Tuning a nanobody against an ImmA/IrrE family metallo-endopeptidase

The target, from Eubacterium ventriosum, possibly one domain of the protein: MNKGKQLETLVHFATSIGCHVSLVPLQYNDGRVKGKRIGIRATMSIDEYVHNIAHELAHIYLHTGEVDMNDKEKEAQAEGVANLIEGILEKC

The starting nanobody: EVQLVESGGGLVQAGGSLRLSCVASGITSSLVNMAWYRQPPGNERDWVATIVVSLTAYADSVKGRFTVSRDNAKNTLYLQMNSLEPEDTATYYCWDRDRKIWGQGTLVTVSS

In silico complex, binder last:
């Protein structure tokens, strides 16, 4: 699946589970999440968009609510899930 | 070879409107990750707007006044500019972020 289609698929999936993806101005980190809103920096490559949206979706799925896990563990888990999502999208 | 050509610039009075076009030629795939930048006289290029697939974002200085859009059938990127101010005077460039290609620019002059 080409990268444009991968991004479209991710955004549609996020919407289908009640999340809202938006682009935000340059002075923020690559991505951030607040509740079910995912903000992604507006000056990234398509590959970076795919990775960062997948990473923030992982946080929403895995780390919402009470989770017995420190921040380092949460980030490592989200990164692993993001890599898995990207691998799946590549094969489609 | 992919080339981007902007058009639609010109002289307009403050409060007026213009629509810029950026036509891509020589492409074999869609315009996915595109942006508008502008360079005011004697200054650096500033980001104006981004469109990525269906997502858009705008610089604070143009939000609510400018709208970026794309017509995939025509391989054309648009910038609708409303409520123009003298501070919007600049050469406007389209940018294909992933291909790293700039257009040649189109001059917009907003008079008082």
């Amino acid at each position: 699946m080409n990268k444009g289609k991968q991004l479209e698929t991710l955004v549609h999936f996020a919407t289908s589970i009640g999340c809202h993806v938006s682009l935000v101005p340059l002075q923020y980190n690559d991505g951030r999440v607040k509740g079910k809103r995912i903000g992604i920096r507006a000056t990234m490559s398509i590959d970076e968009y795919v990775h960062n949206i997948a990473h923030e979706l992982a946080h929403i799925y895995l780390h919402t609510g009470e989770v017995d896990m420190n921040d380092k563990e949460k980030e490592a888990q989200a990164e692993g899930v993001a890599n898995l999502i990207e691998g799946i999208l590549e094969k489609c | 070879e992919v080339q981007l050509v902007e058009s639609g610039g010109g002289l307009v009075q403050a409060g007026g409107s213009l629509r810029l076009s950026c036509v891509a030629s020589g492409i074999t795939s869609s315009l996915v990750n595109m942006a508008w930048y502008r360079q005011p006289p004697g200054n650096e290029r500033d980001w104006v707007a981004t469109i990525v697939v269906s997502l858009t974002a705008y610089a604070d200085s143009v939000k609510g006044r400018f709208t970026v859009s794309r017509d995939n059938a025509k391989n054309t990127l648009y910038l609708q500019m409303n409520s123009l101010e003298p501070e919007d005077t600049a050469t406007y460039y389209c940018w294909d972020r992933d291909r790293k290609i700039w257009g040649q620019g189109t001059l917009v002059t907003v008079s008082s």

The target site combines helical residues (Gly4, Leu7, Glu8, Val11, His12, Ile46, Glu48, Tyr49, Ile53), strand residues Val21 and Leu23, and loop residues Pro25 and Ala42 to Ser45. Nanobody numbering is sequential, and each candidate is compared with the reference, the best design so far. Nothing here is measured in a lab: structures and outcomes alike are computed.

Q: What is the predicted effect of D98G on binding?

A: Strongly negative. The nanobody's Asp98, in CDR3, touches target Ser45 and Ile46 and hydrogen-bonds to the Ile46 backbone. Glycine has no side chain to do this, and the complex cannot be modelled reliably.

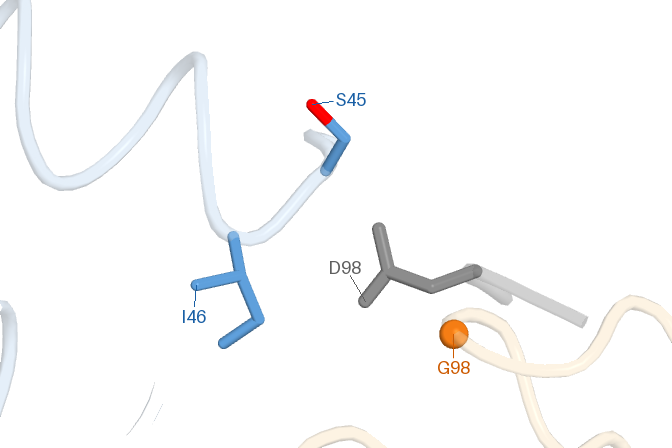
D98G beside target Ser45 and Ile46, with the old side chain gray, the new one orange and the target blue. Here and below, any dashes link polar atoms that lie close in one sampled model; some don't hold up in repeat predictions, and the text doesn't count them.

Q: Is L55V tolerated without loss of predicted affinity?

A: No, much is lost. Leu55 in CDR2 rests on a greasy patch of target Val11, Val21 and Leu23. Valine may be too short to span it, though no dependable pose emerges.

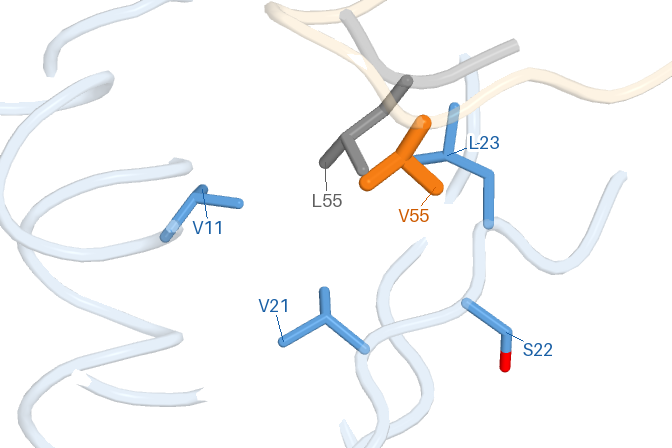
L55V near target Val11, Val21 and Leu23.

Q: Imagine a version differing only by D98Y. How would its affinity compare?

A: Far lower, by prediction, and its placement is uncertain. A bulky ring probably cannot replace a compact carboxylate against the target's Ile46 backbone.

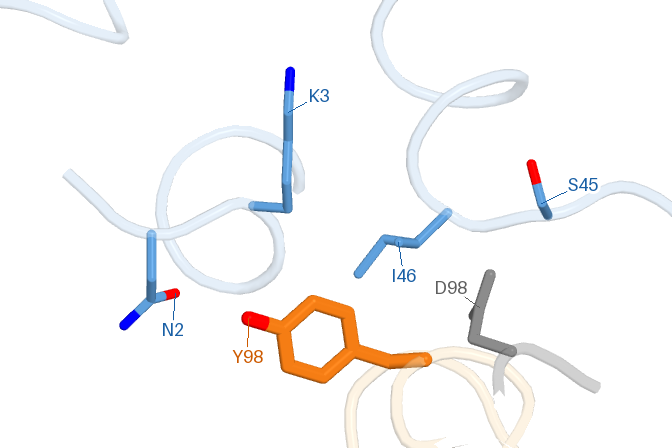
D98Y near target Asn2, Lys3, Ser45 and Ile46.

Q: Does V32R/R97Y/D98W bind less or more avidly in the model?

A: Far less avidly, with no trustworthy pose. The nanobody's Val32, in CDR1, normally meets target Gly4 and Ile46, while its Arg97 lies along Thr43 and Met44. With Asp98 also replaced, the blame cannot be divided.

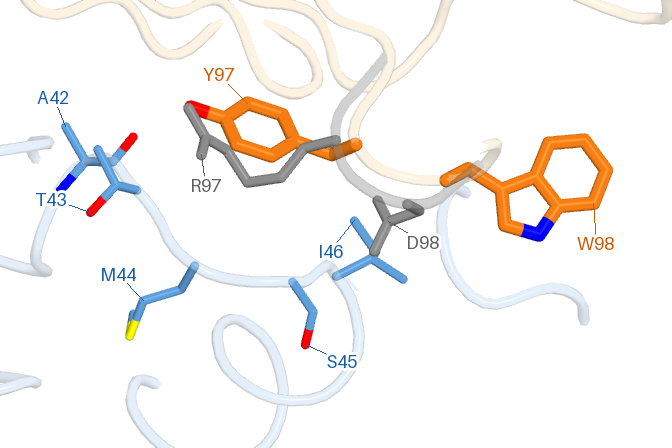
R97Y and D98W laid onto the reference pose, near target Ala42 to Ile46.

Q: Is V32P/R97Y/D98E estimated to strengthen, weaken or preserve binding?

A: It weakens it greatly. Glutamate keeps the charge at position 98 but adds length, and tyrosine removes the charge at 97. Without a reliable structure, no single cause stands out.

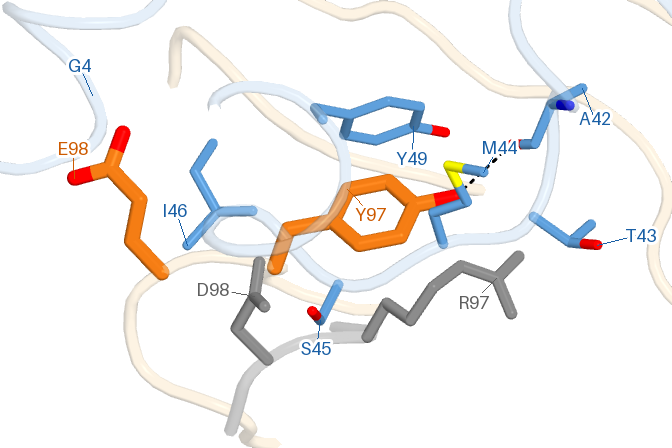
R97Y and D98E near target Gly4, Ala42 to Ile46, and Tyr49.

Q: What does R97N do to predicted binding?

A: The effect is strongly negative, and the nanobody finds no convincing position. Asparagine is short and neutral, so following the target's Thr43 and Met44 may require arginine's reach or charge.

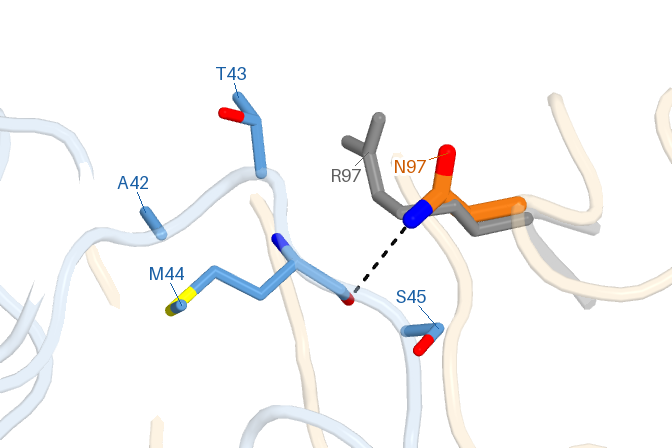
R97N beside target Ala42 to Ser45.

Q: Is V32P tolerated?

A: Yes, and predicted affinity improves. Proline touches target Gly4 and Ile46 just as valine does, but other contacts shift. The nanobody's Arg97 trades packing against Thr43 for a hydrogen bond to its backbone, reaches Ser45 and forms a salt bridge with Glu48, while Leu55 loses Val21. Proline may stiffen CDR1 into a helpful shape. This candidate becomes the reference.

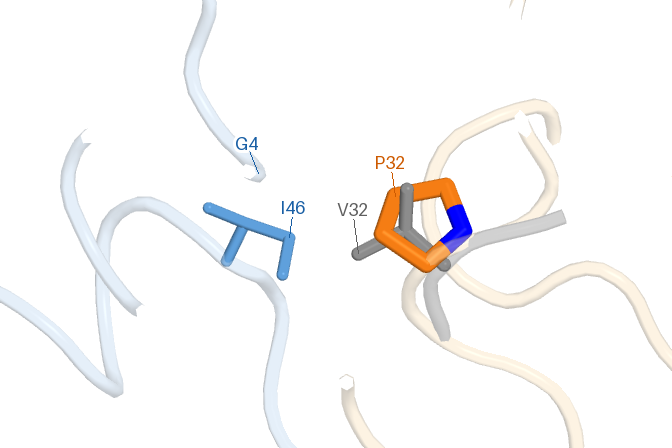
V32P beside target Gly4 and Ile46.

Q: How would a version carrying P32V/V52A/A57G compare?

A: Its predicted affinity is higher. The restored Val32 touches target Ile46 but not Gly4. Ala52 keeps Tyr49 and gives up Leu23, which Gly57 only grazes.

Smaller side chains may let CDR2 settle differently: its Thr50 gains target Leu23, Val53 gains Gly4 and Leu55 gains Leu7. Meanwhile Thr50 stops packing against Ala42, and Asp98 loses Ser45 and its Ile46 hydrogen bond. The substitutions share the credit and carry forward together.

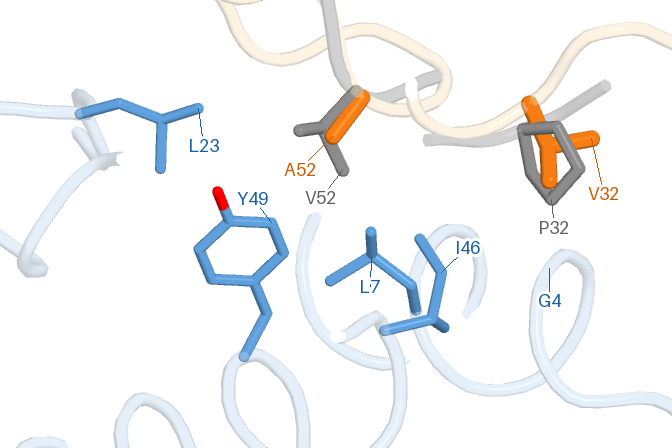
V52A and P32V near target Gly4, Leu7, Leu23, Ile46 and Tyr49.

Q: Is N33G expected to bind less or more avidly?

A: Much less avidly. Asn33 in CDR1 hydrogen-bonds to the target's Met44 backbone and touches Ile46. Glycine loses the bond and hardly reaches Ile46. The salt bridge from Arg97 to target Glu48 also goes, suggesting that Asn33 helps organize this region.

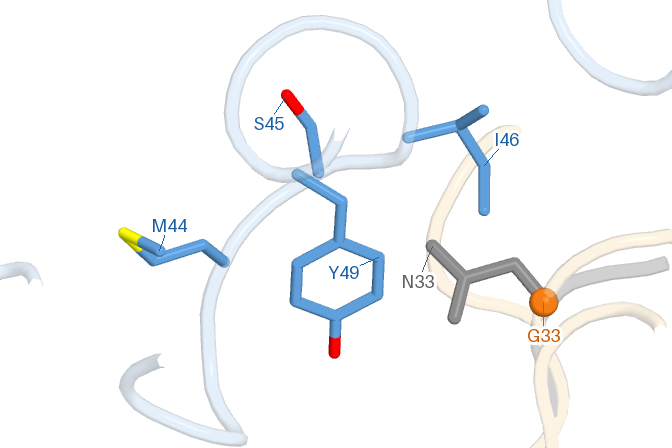
N33G near target Met44, Ser45, Ile46 and Tyr49.

Q: Does S54M strengthen, weaken or preserve binding?

A: It strengthens it, by this estimate. Ser54 in CDR2 only brushes target Val11, whereas methionine lies against both Glu8 and Val11. Its flexible, nonpolar chain seems to suit this helix surface. The nanobody's Asp98 also regains Ser45, Ile46 and the backbone hydrogen bond. Met54 joins the reference.

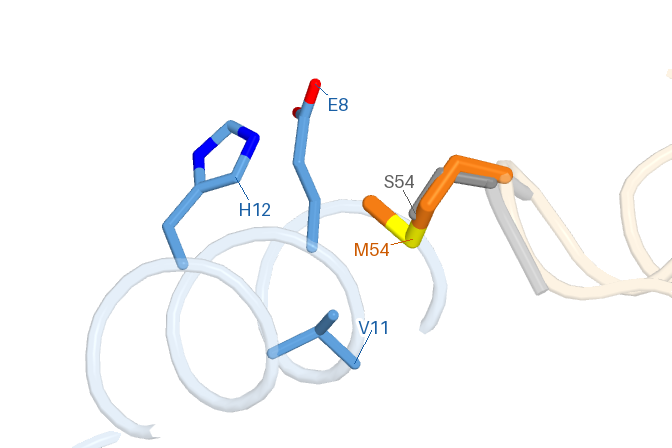
S54M beside target Glu8, Val11 and His12.

Q: What is the computed effect of V53A/L55F/T56L?

A: Strongly negative. Ala53 largely withdraws from target Gly4 and Leu7, and Leu56, like threonine, scarcely meets Leu23. Phe55 keeps leucine's partners and adds Ile53, but Asp98 stops packing against Ser45 and Ile46. Either the trimmed valine or the larger ring could unsettle the fit.

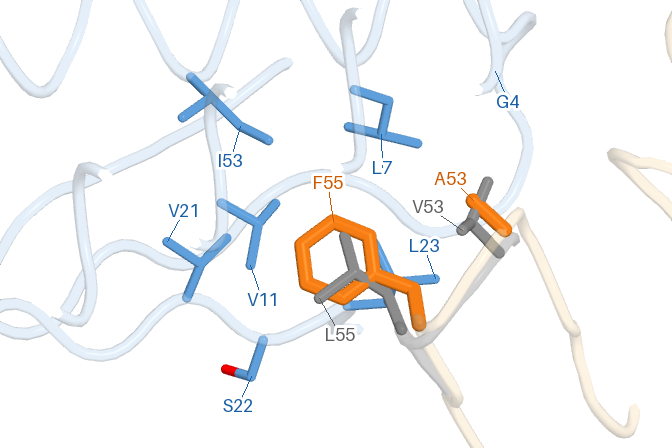
L55F and V53A near target Gly4, Leu7, Val11, Val21, Leu23 and Ile53.

Q: Does predicted affinity survive V32Y/N33K/L55I?

A: No, it falls sharply. Tyr32 leaves target Ile46 for Gly4 and a hydrogen bond with Asn2. Lys33 keeps the Met44 backbone bond and touches Ser45, Ile46 and Tyr49, while Ile55 loses Leu7.

Elsewhere, CDR2 gains target Glu8, His12 and a backbone bond with Leu23. However, Thr50 loses its bond to Ala42, Trp47 leaves Thr43 and Arg97 leaves Ser45. This looser hold on the target loop may outweigh the gains.

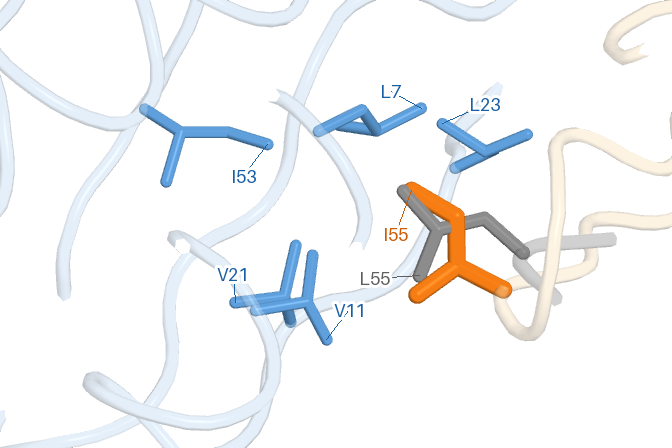
L55I near target Leu7, Val11, Val21, Leu23 and Ile53.

Q: With M54G alone, how would affinity compare?

A: It is predicted to be far lower. Glycine abandons target Glu8 and Val11, and Asp98 again loses its hold on Ser45 and Ile46. A new backbone bond between Thr56 and target Leu23 does not compensate, supporting the idea that Met54 steadies the wider interface.

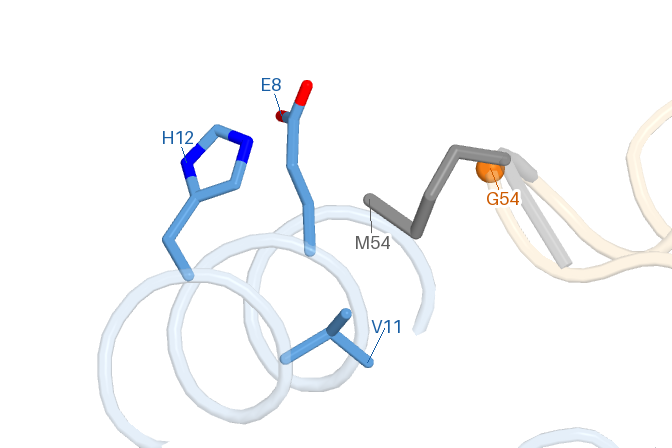
M54G beside target Glu8, Val11 and His12.

Q: Would N33F bind less or more avidly?

A: Far less avidly, the model predicts, and the pose is unresolved. Phenylalanine's side chain cannot hydrogen-bond to the target's Met44 backbone and may crowd Ile46.

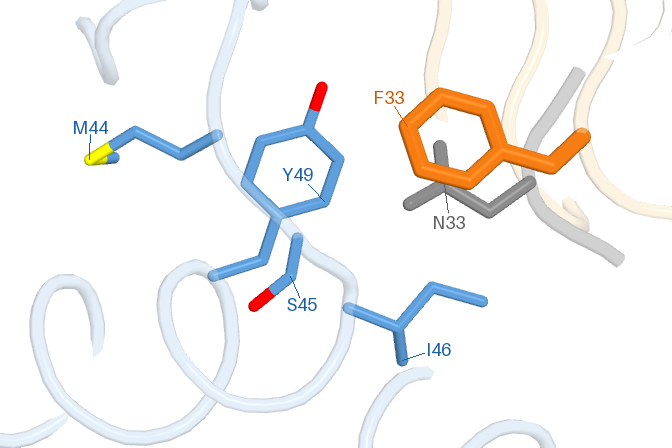
N33F near target Met44, Ser45, Ile46 and Tyr49.

Q: What is the best estimate for N33K by itself?

A: Binding weakens greatly, with no credible pose. Lysine reaches the target's Met44 backbone in V32Y/N33K/L55I, so hydrogen bonding alone seems insufficient. Asparagine's compact, neutral shape probably matters too.

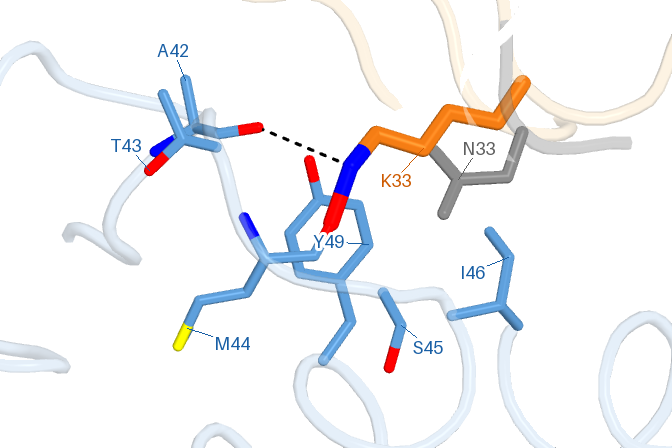
N33K near target Ala42 to Ile46, and Tyr49.

Q: What effect is T50M/M54W/R97F predicted to have?

A: A strongly negative one. Met50 lacks threonine's hydroxyl for the target's Ala42 backbone, Trp54 adds bulk by Glu8 and Val11, and Phe97 cannot form the Glu48 salt bridge. The structure is too uncertain to separate these effects.

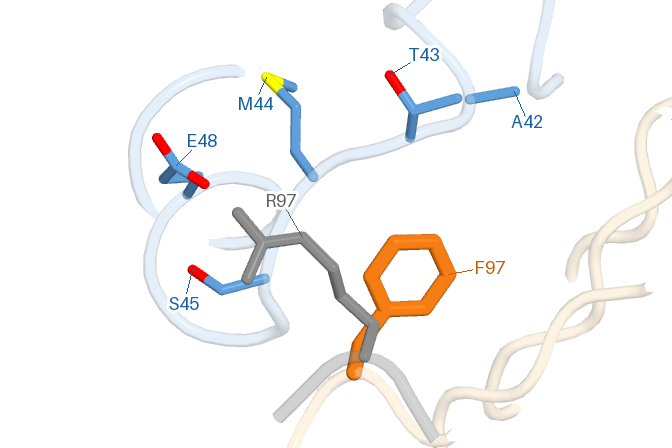
R97F laid onto the reference pose, near target Ala42 to Ser45, and Glu48.

The best design overall carries V52A/S54M/A57G, has a confidently modelled interface and is predicted to bind far better than the start: EVQLVESGGGLVQAGGSLRLSCVASGITSSLVNMAWYRQPPGNERDWVATIAVMLTGYADSVKGRFTVSRDNAKNTLYLQMNSLEPEDTATYYCWDRDRKIWGQGTLVTVSS

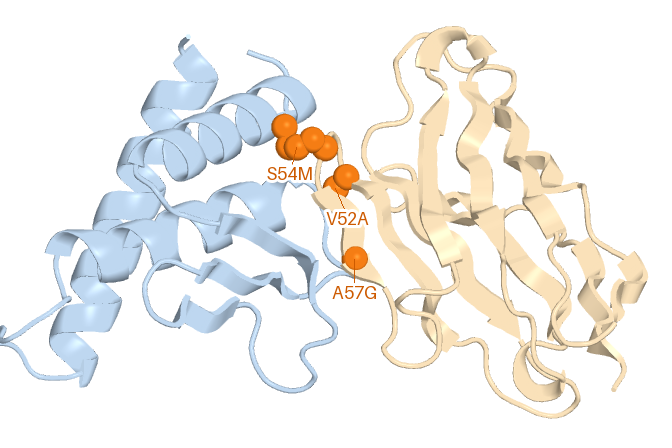
The final complex, with the target pale blue, the nanobody pale orange and the changed side chains as orange spheres.

Along the target's loop and neighboring helix, the predictions favor well-fitted polar side chains. The nanobody's Thr50, Arg97, Asn33 and Asp98 bond to the backbones of target Ala42, Thr43, Met44 and Ile46 respectively, and Arg97 also pairs with Glu48. Framework Trp47 covers target Pro25, Ala42 and Thr43, while valine or proline suits position 32 beside Ile46.

On the target's nonpolar face, they favor medium-sized hydrophobic residues: Val53 against Gly4 and Leu7, Met54 against Glu8 and Val11, and Leu55 across Leu7, Val11, Val21 and Leu23. Small residues at 52 and 57 do well as a pair.

The predictions argue against shortening Met54 or Leu55, replacing Asn33, Arg97 or Asp98, and chasing extra contacts with bulky rings at the expense of the hold on the target's loop.